Engineer: The target is a DUF6985 domain-containing protein from Paenibacillus: MNSPLLSELIDTYDFIVSNQEEIKNVILQELFEEYSGFQAKYCDDEDDEFMPDLTCVNDLKPLISLARVHILDVIKDGIAYIGFEFDCSWDEEHGFGVMLFKNEVVAMGGSDSSFLSWIANDHLNESSDSK

The starting antibody Fv is: VH: QVQLQESGPGLVKPSETLSLTCSVSGGSVSGKFLTWIRQPPGKGLEWVGYISRSGSTKYNPSLKSRITISVAPSKNHFSLELTSMTAADTAVYYCARSFLAVPGDDVYWGQGTLVTVSS VL: DIVMTQSPVSLPVTPGEPASISCNSSQSLLHSDGNNRLDWYLQKPGQSPKLMIYLASKLAFGVPDRFSGSGSGTDFTLKISRVEAEDVGVYYCMQSLQLPHTFGPGTRVDIK

Modelled complex:
């Protein structure tokens, strides 16, 4: 993949700024829906100190902290794929990461999910097959 | 872990339609690739098809006219219908879910359900 | 369709010995993103397939580091450095470069 055009970087930045709350909500909602799977992967017991049982999406906020935003060199429709890397309570070493295209969650996992370009390329290639 | 469970009839008569449902827990069907795979007794694995995160369906050409894959997000289920069943369709049917069309360490498979086509 | 082949068909092993399984594809699995779209699954007796290796060489979560994958293009190898009793089963390679996704015929690994 070639480096993004300056216009693509500007458009990507504008999207993030204009849609910050929606992006935050999408990430939290996806993590909430996948949370019991993460609990089983990282913890022996439910309601663990580092991954307590949750009653609502907002209960996730104290468990994660945004560390970095990655703008990838993979572009779709003039917008770059974006990775959000978090520190998290359940995996201090590997963290938590989410790959997005606009407000669509592409992948979620350890911090590598926020920056490995093959993830974005897979999503891009599937989207072209779909259309 | 994300858990997938197939359900449906274990016995189907020739020419009838198979209908299987995959129930997902510990995760969501929304925004995922939802795949069906089958394995005839004593044979290898055969990809049946998937429904993509956008709702687009892709089917194995060998079965294409007989397959329908659909998703019920409100129930966190997805389904396979396979029409005009024959003895060649006897197999263990597996469902699978992944974030990506290319599986990573996020792919989960169901336990499988045996479907026998017999009169 | 991309045809996948595997060798050997059956591989009897002694615990503690290395094992090697080959997979070949009828055309290159190298994607333009630089990754080979080749996966390895293990199906233990009575169980569903479990992903072991993806993109030719990446270990799936929880897979012991005695497993490794290598190869590029049309030729791929799964290796077990020291076979354990729990490694028994049928190993399948699968290509995910193009639809329909296709599996190899399998390699049965059994204890001698």

Analyst: Every structure and binding effect here is computed, not measured.

Engineer: Numbering each chain sequentially, what does heavy p.Arg53His + light p.Leu97Ile do?

Analyst: It is expected to enhance affinity greatly and becomes the reference. In CDR-H2, Arg53 forms a salt bridge with target Glu104. Histidine hydrogen-bonds there instead, trades a bond to the target's Val105 backbone for one to the His123 backbone, and rests against Glu126. In CDR-L3, Ile97 pairs backbones with target Ser130, where leucine has no lasting contact. Either mutation could drive the gain.

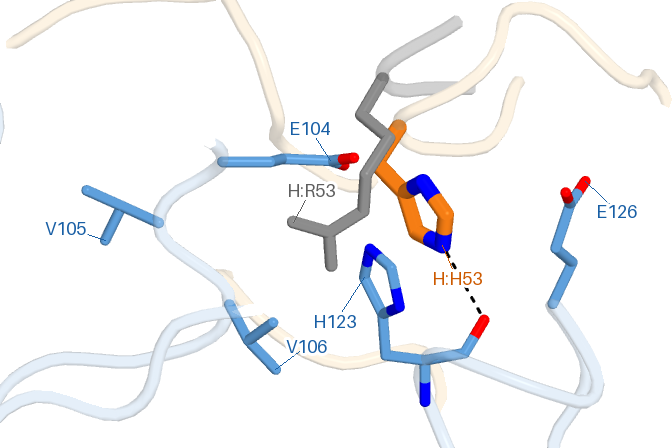
Heavy p.Arg53His near target Glu104, His123 and Glu126, with the old side chain gray, the new orange and the target blue. Dashes in these pictures mark polar contacts in a single prediction; some don't hold up in repeat predictions, and the text doesn't count them.

Engineer: What about heavy p.Phe99His + light p.Ile97Leu?

Analyst: This is expected to reduce affinity. In CDR-H3, Phe99 lies against target Glu34, Ala107 and Met108. The smaller, polar histidine bonds to Glu30 but shifts toward Val105 and Val106, leaving Met108. Restoring light Leu97 also loses the Ser130 bond, so both changes may cost something.

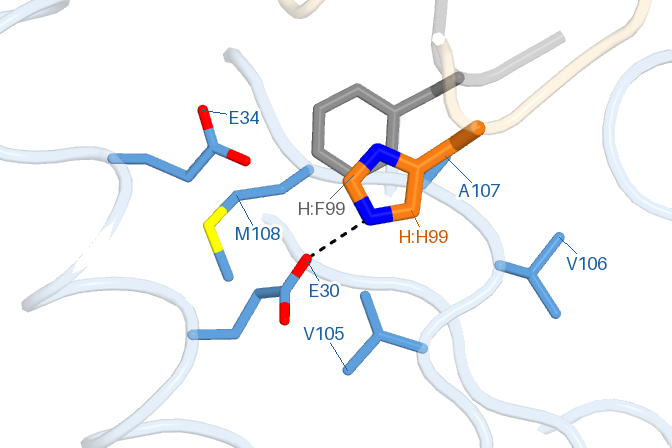
Heavy p.Phe99His with target Glu30, Ala107 and Met108.

Engineer: And heavy p.Arg97Met + light p.Phe61Leu?

Analyst: Affinity is expected to fall sharply, and no reliable binding arrangement emerges. In the reference, CDR-H3 Arg97 forms a salt bridge with target Glu34, and CDR-L2 Phe61 leans on target Lys41 and Tyr42. Losing the charge, the ring or both could be responsible.

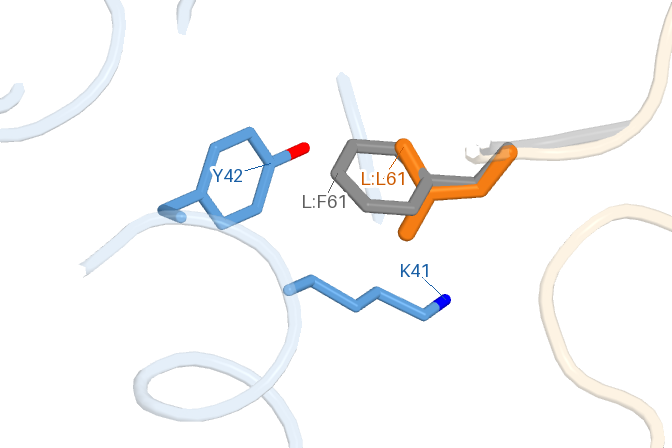
Light p.Phe61Leu, laid onto the reference pose, beside target Lys41 and Tyr42.

Engineer: How does heavy p.Gly27Thr + light p.Asp33Ser fare?

Analyst: It is expected to reduce affinity greatly. In CDR-H1, Thr27 bonds to target Glu34, which glycine only grazes, but heavy Ser28 loses its bond there and heavy Gln1 loses those to target Ser36. The loop may need glycine's flexibility. In CDR-L1, Ser33 keeps aspartate's contact with target Trp118, though its contribution cannot be separated.

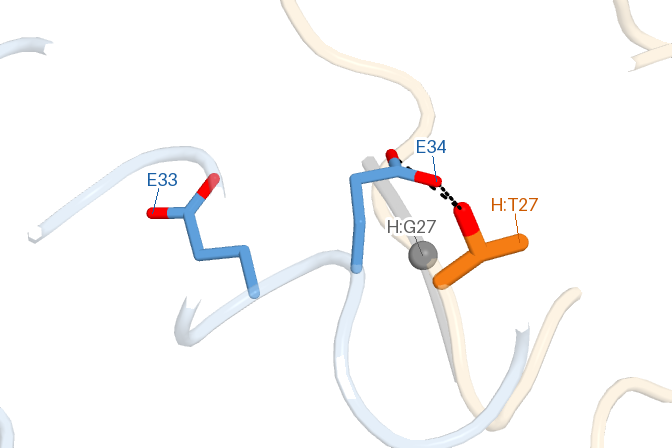
Heavy p.Gly27Thr beside target Glu33 and Glu34.

Engineer: What happens with heavy p.Lys58Tyr + p.Phe99Tyr?

Analyst: The pair is expected to enhance affinity and is carried forward. In CDR-H2, Tyr58 settles against target Glu126 and Ser127, where lysine has no persistent partner. Tyr99 keeps phenylalanine's contacts with target Ala107 and Met108 and adds a hydrogen bond to Glu30. Histidine makes that bond too, so any benefit here probably comes from combining it with a larger ring.

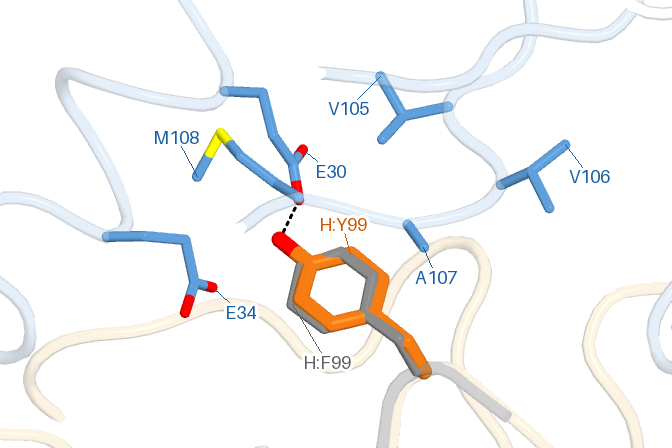
Heavy p.Phe99Tyr among target Glu30, Ala107 and Met108.

Engineer: Where does heavy p.Tyr50Arg + light p.Ile97Arg land?

Analyst: It is expected to leave affinity about unchanged, so the reference stays. In CDR-H2, Arg50 preserves tyrosine's bond to the backbone of target Glu126. Light Arg97 only brushes target Asp129, and isoleucine is also marginal in this reference model. Neither arginine finds a salt bridge despite the nearby acids.

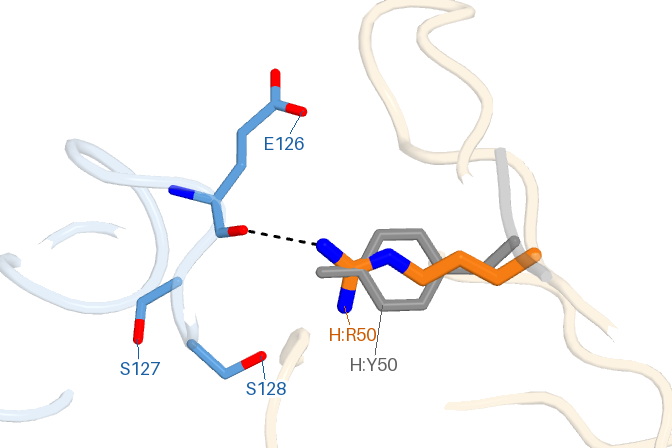
Heavy p.Tyr50Arg near target Glu126, Ser127 and Ser128.

Engineer: What about heavy p.Ser54Asn + p.Leu100Val?

Analyst: That is expected to reduce affinity. In CDR-H2, Asn54 loses serine's hydrogen bond to target Glu126, and heavy Ser52 loses its own. In CDR-H3, Leu100 sits against target Trp118, Ile119 and Asp122, whereas the shorter valine misses Ile119. Either loss may matter.

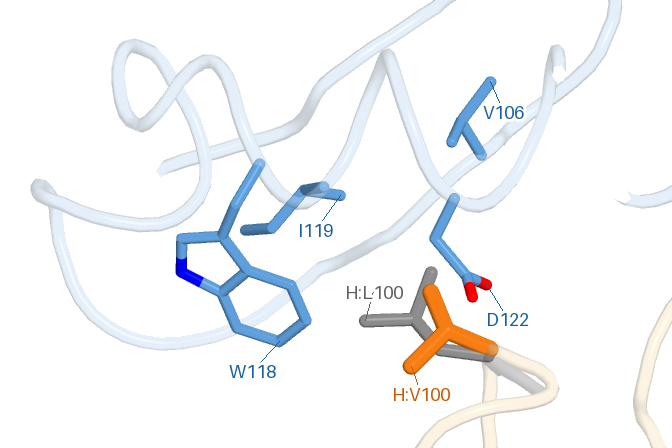
Heavy p.Leu100Val with target Trp118, Ile119 and Asp122.

Engineer: And light p.Arg37Lys + p.Ser96Thr?

Analyst: These are expected to enhance affinity, making a new reference. In CDR-L1, Arg37 skims target Asp122, while lysine skims Trp118. In CDR-L3, Thr96 retains serine's backbone bond to target Ser128. Such similar contacts do not explain the gain.

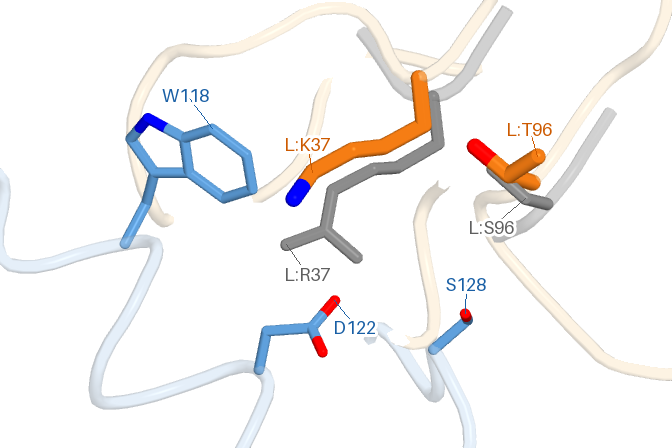
Light p.Arg37Lys + p.Ser96Thr near target Trp118, Asp122 and Ser128.

Engineer: What does heavy p.Arg97Lys + light p.Asp33Met do?

Analyst: It is expected to reduce affinity substantially. Lysine keeps the charge but not the salt bridge to target Glu34, perhaps lacking arginine's reach. The binder shifts, and light Met33 meets target Phe38 and Gly109 instead of Trp118. Either mutation could trigger the move.

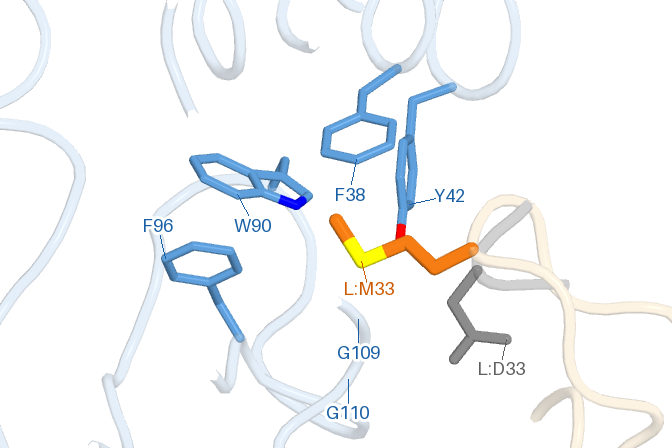
Light p.Asp33Met near target Phe38 and Gly109, with the old binder laid onto the new pose.

Engineer: How about heavy p.Phe33Tyr + p.Leu100Pro?

Analyst: A large reduction in affinity is expected. In CDR-H1, Tyr33 keeps phenylalanine's contact with target Glu126 and adds a bond to its backbone. Pro100, however, leaves target Trp118, Ile119 and Asp122 for His123, and heavy Ala101 and Val102 lose their backbone bonds to Asp122. Proline's rigid ring plausibly distorts CDR-H3.

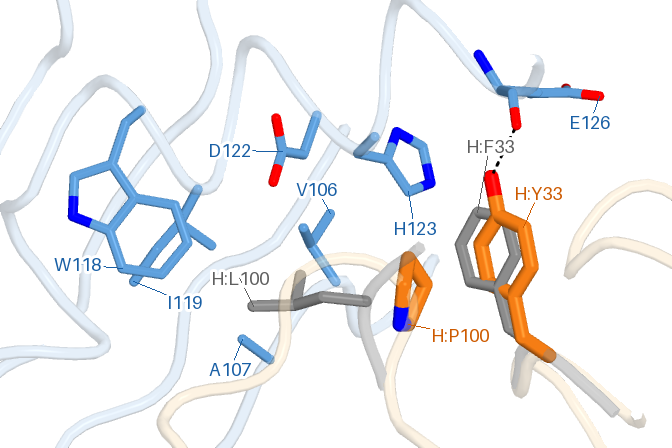
Heavy p.Phe33Tyr + p.Leu100Pro with target Trp118, Ile119, Asp122, His123 and Glu126.

Engineer: And heavy p.Leu100Thr + p.Ala101Thr?

Analyst: Affinity is expected to stay much the same, and neither is kept. Of leucine's partners, Thr100 retains only target Trp118. Thr101 keeps alanine's backbone bond to target Asp122 and adds a side-chain bond, although heavy Val102 loses its bond there. The added polar contact may offset the lost packing.

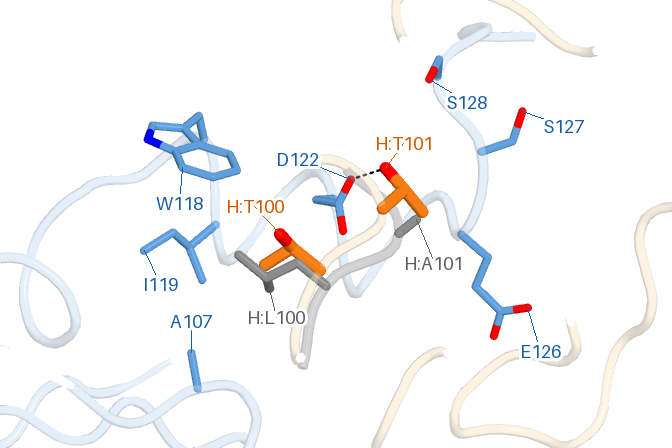
Heavy p.Leu100Thr + p.Ala101Thr near target Trp118, Ile119 and Asp122.

Engineer: What comes of heavy p.Tyr108Glu + light p.Asp33Val?

Analyst: They are expected to reduce affinity markedly. In CDR-H3, Tyr108 lightly touches target Gly37 and Lys41, while glutamate finds no stable partner and adds negative charge near an acidic target. Light Val33 moves from target Trp118 to Asn121. Heavy Tyr50 and His53 also lose bonds to the target backbone, suggesting a wider disturbance.

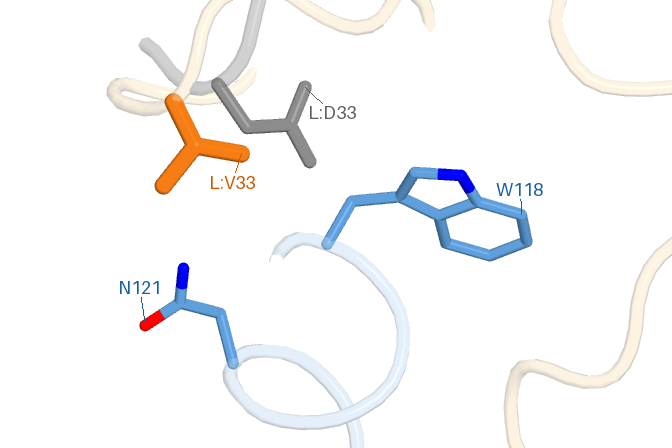
Light p.Asp33Val beside target Trp118 and Asn121.

Engineer: What about heavy p.His53Asn + p.Leu100Phe?

Analyst: Affinity is expected to drop steeply, with no trustworthy placement of the binder. Asparagine may not reproduce histidine's fit among target Glu104, His123 and Glu126, and phenylalanine may be too bulky for leucine's place by Trp118 and Ile119. Both explanations remain untested.

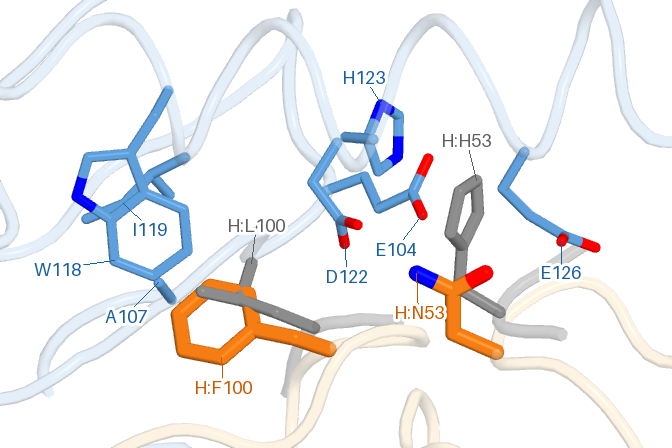
Heavy p.His53Asn + p.Leu100Phe with target Glu104, Trp118, Ile119, His123 and Glu126.

Engineer: And heavy p.Ser28Pro + p.Tyr99His?

Analyst: This is expected to reduce affinity greatly. In CDR-H1, proline lacks the backbone NH that lets Ser28 bond to target Glu34. His99 gives up tyrosine's contacts with target Glu30 and Met108 and bonds to the Val106 backbone. Both rounds with His99 lose Met108, though each includes another mutation.

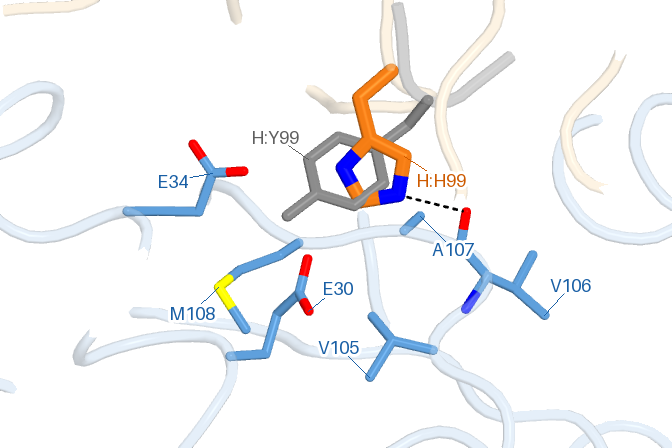
Heavy p.Tyr99His among target Glu30, Val106, Ala107 and Met108.

Engineer: Which design comes out best overall?

Analyst: The one carrying heavy p.Arg53His + p.Lys58Tyr + p.Phe99Tyr and light p.Arg37Lys + p.Ser96Thr + p.Leu97Ile. Its interface is confidently modelled, and its expected affinity is far above the start's. Its sequence is: VH: QVQLQESGPGLVKPSETLSLTCSVSGGSVSGKFLTWIRQPPGKGLEWVGYISHSGSTYYNPSLKSRITISVAPSKNHFSLELTSMTAADTAVYYCARSYLAVPGDDVYWGQGTLVTVSS VL: DIVMTQSPVSLPVTPGEPASISCNSSQSLLHSDGNNKLDWYLQKPGQSPKLMIYLASKLAFGVPDRFSGSGSGTDFTLKISRVEAEDVGVYYCMQTIQLPHTFGPGTRVDIK

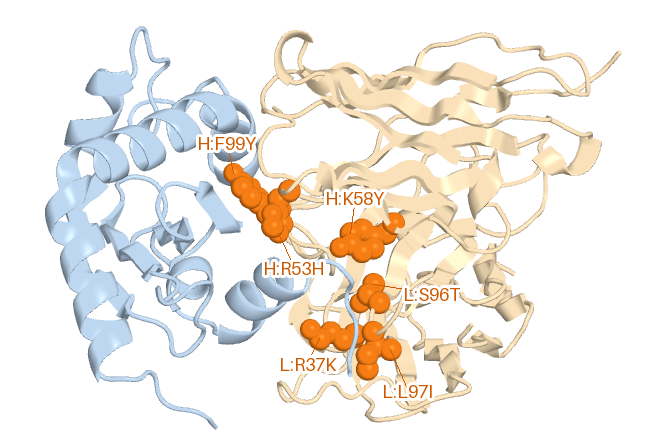
The final complex, with the target pale blue, the binder pale orange and side chains that differ from the start as orange spheres.

Engineer: So what does this target want from a binder?

Analyst: The predictions favor positive charge facing the target's Glu30 and Glu34, supplied by heavy Lys32 and Arg97, with heavy Tyr99 linking Glu30 to the Ala107 and Met108 surface. Target Glu126 suits hydroxyls and rings, from heavy Phe33, Tyr50, Ser52, Ser54, Ser56 and Tyr58, while heavy His53 also engages target Glu104 and His123. Target Trp118 and Ile119 suit a medium hydrophobic side chain like heavy Leu100, although threonine is tolerated alongside Thr101. Light Phe61 covers target Lys41 and Tyr42. Binder backbone bonds complete the interface, from heavy Ser28 to Glu34, heavy Ala101 and Val102 to Asp122, and light Thr96 and Ile97 to Ser128 and Ser130.

The predictions disfavor replacing heavy Arg97 or light Asp33, proline at heavy 28 or 100, and histidine at heavy 99. Since every round pairs mutations, these preferences are inferences, and they favor preserving the existing bond network over adding an isolated hydrogen bond.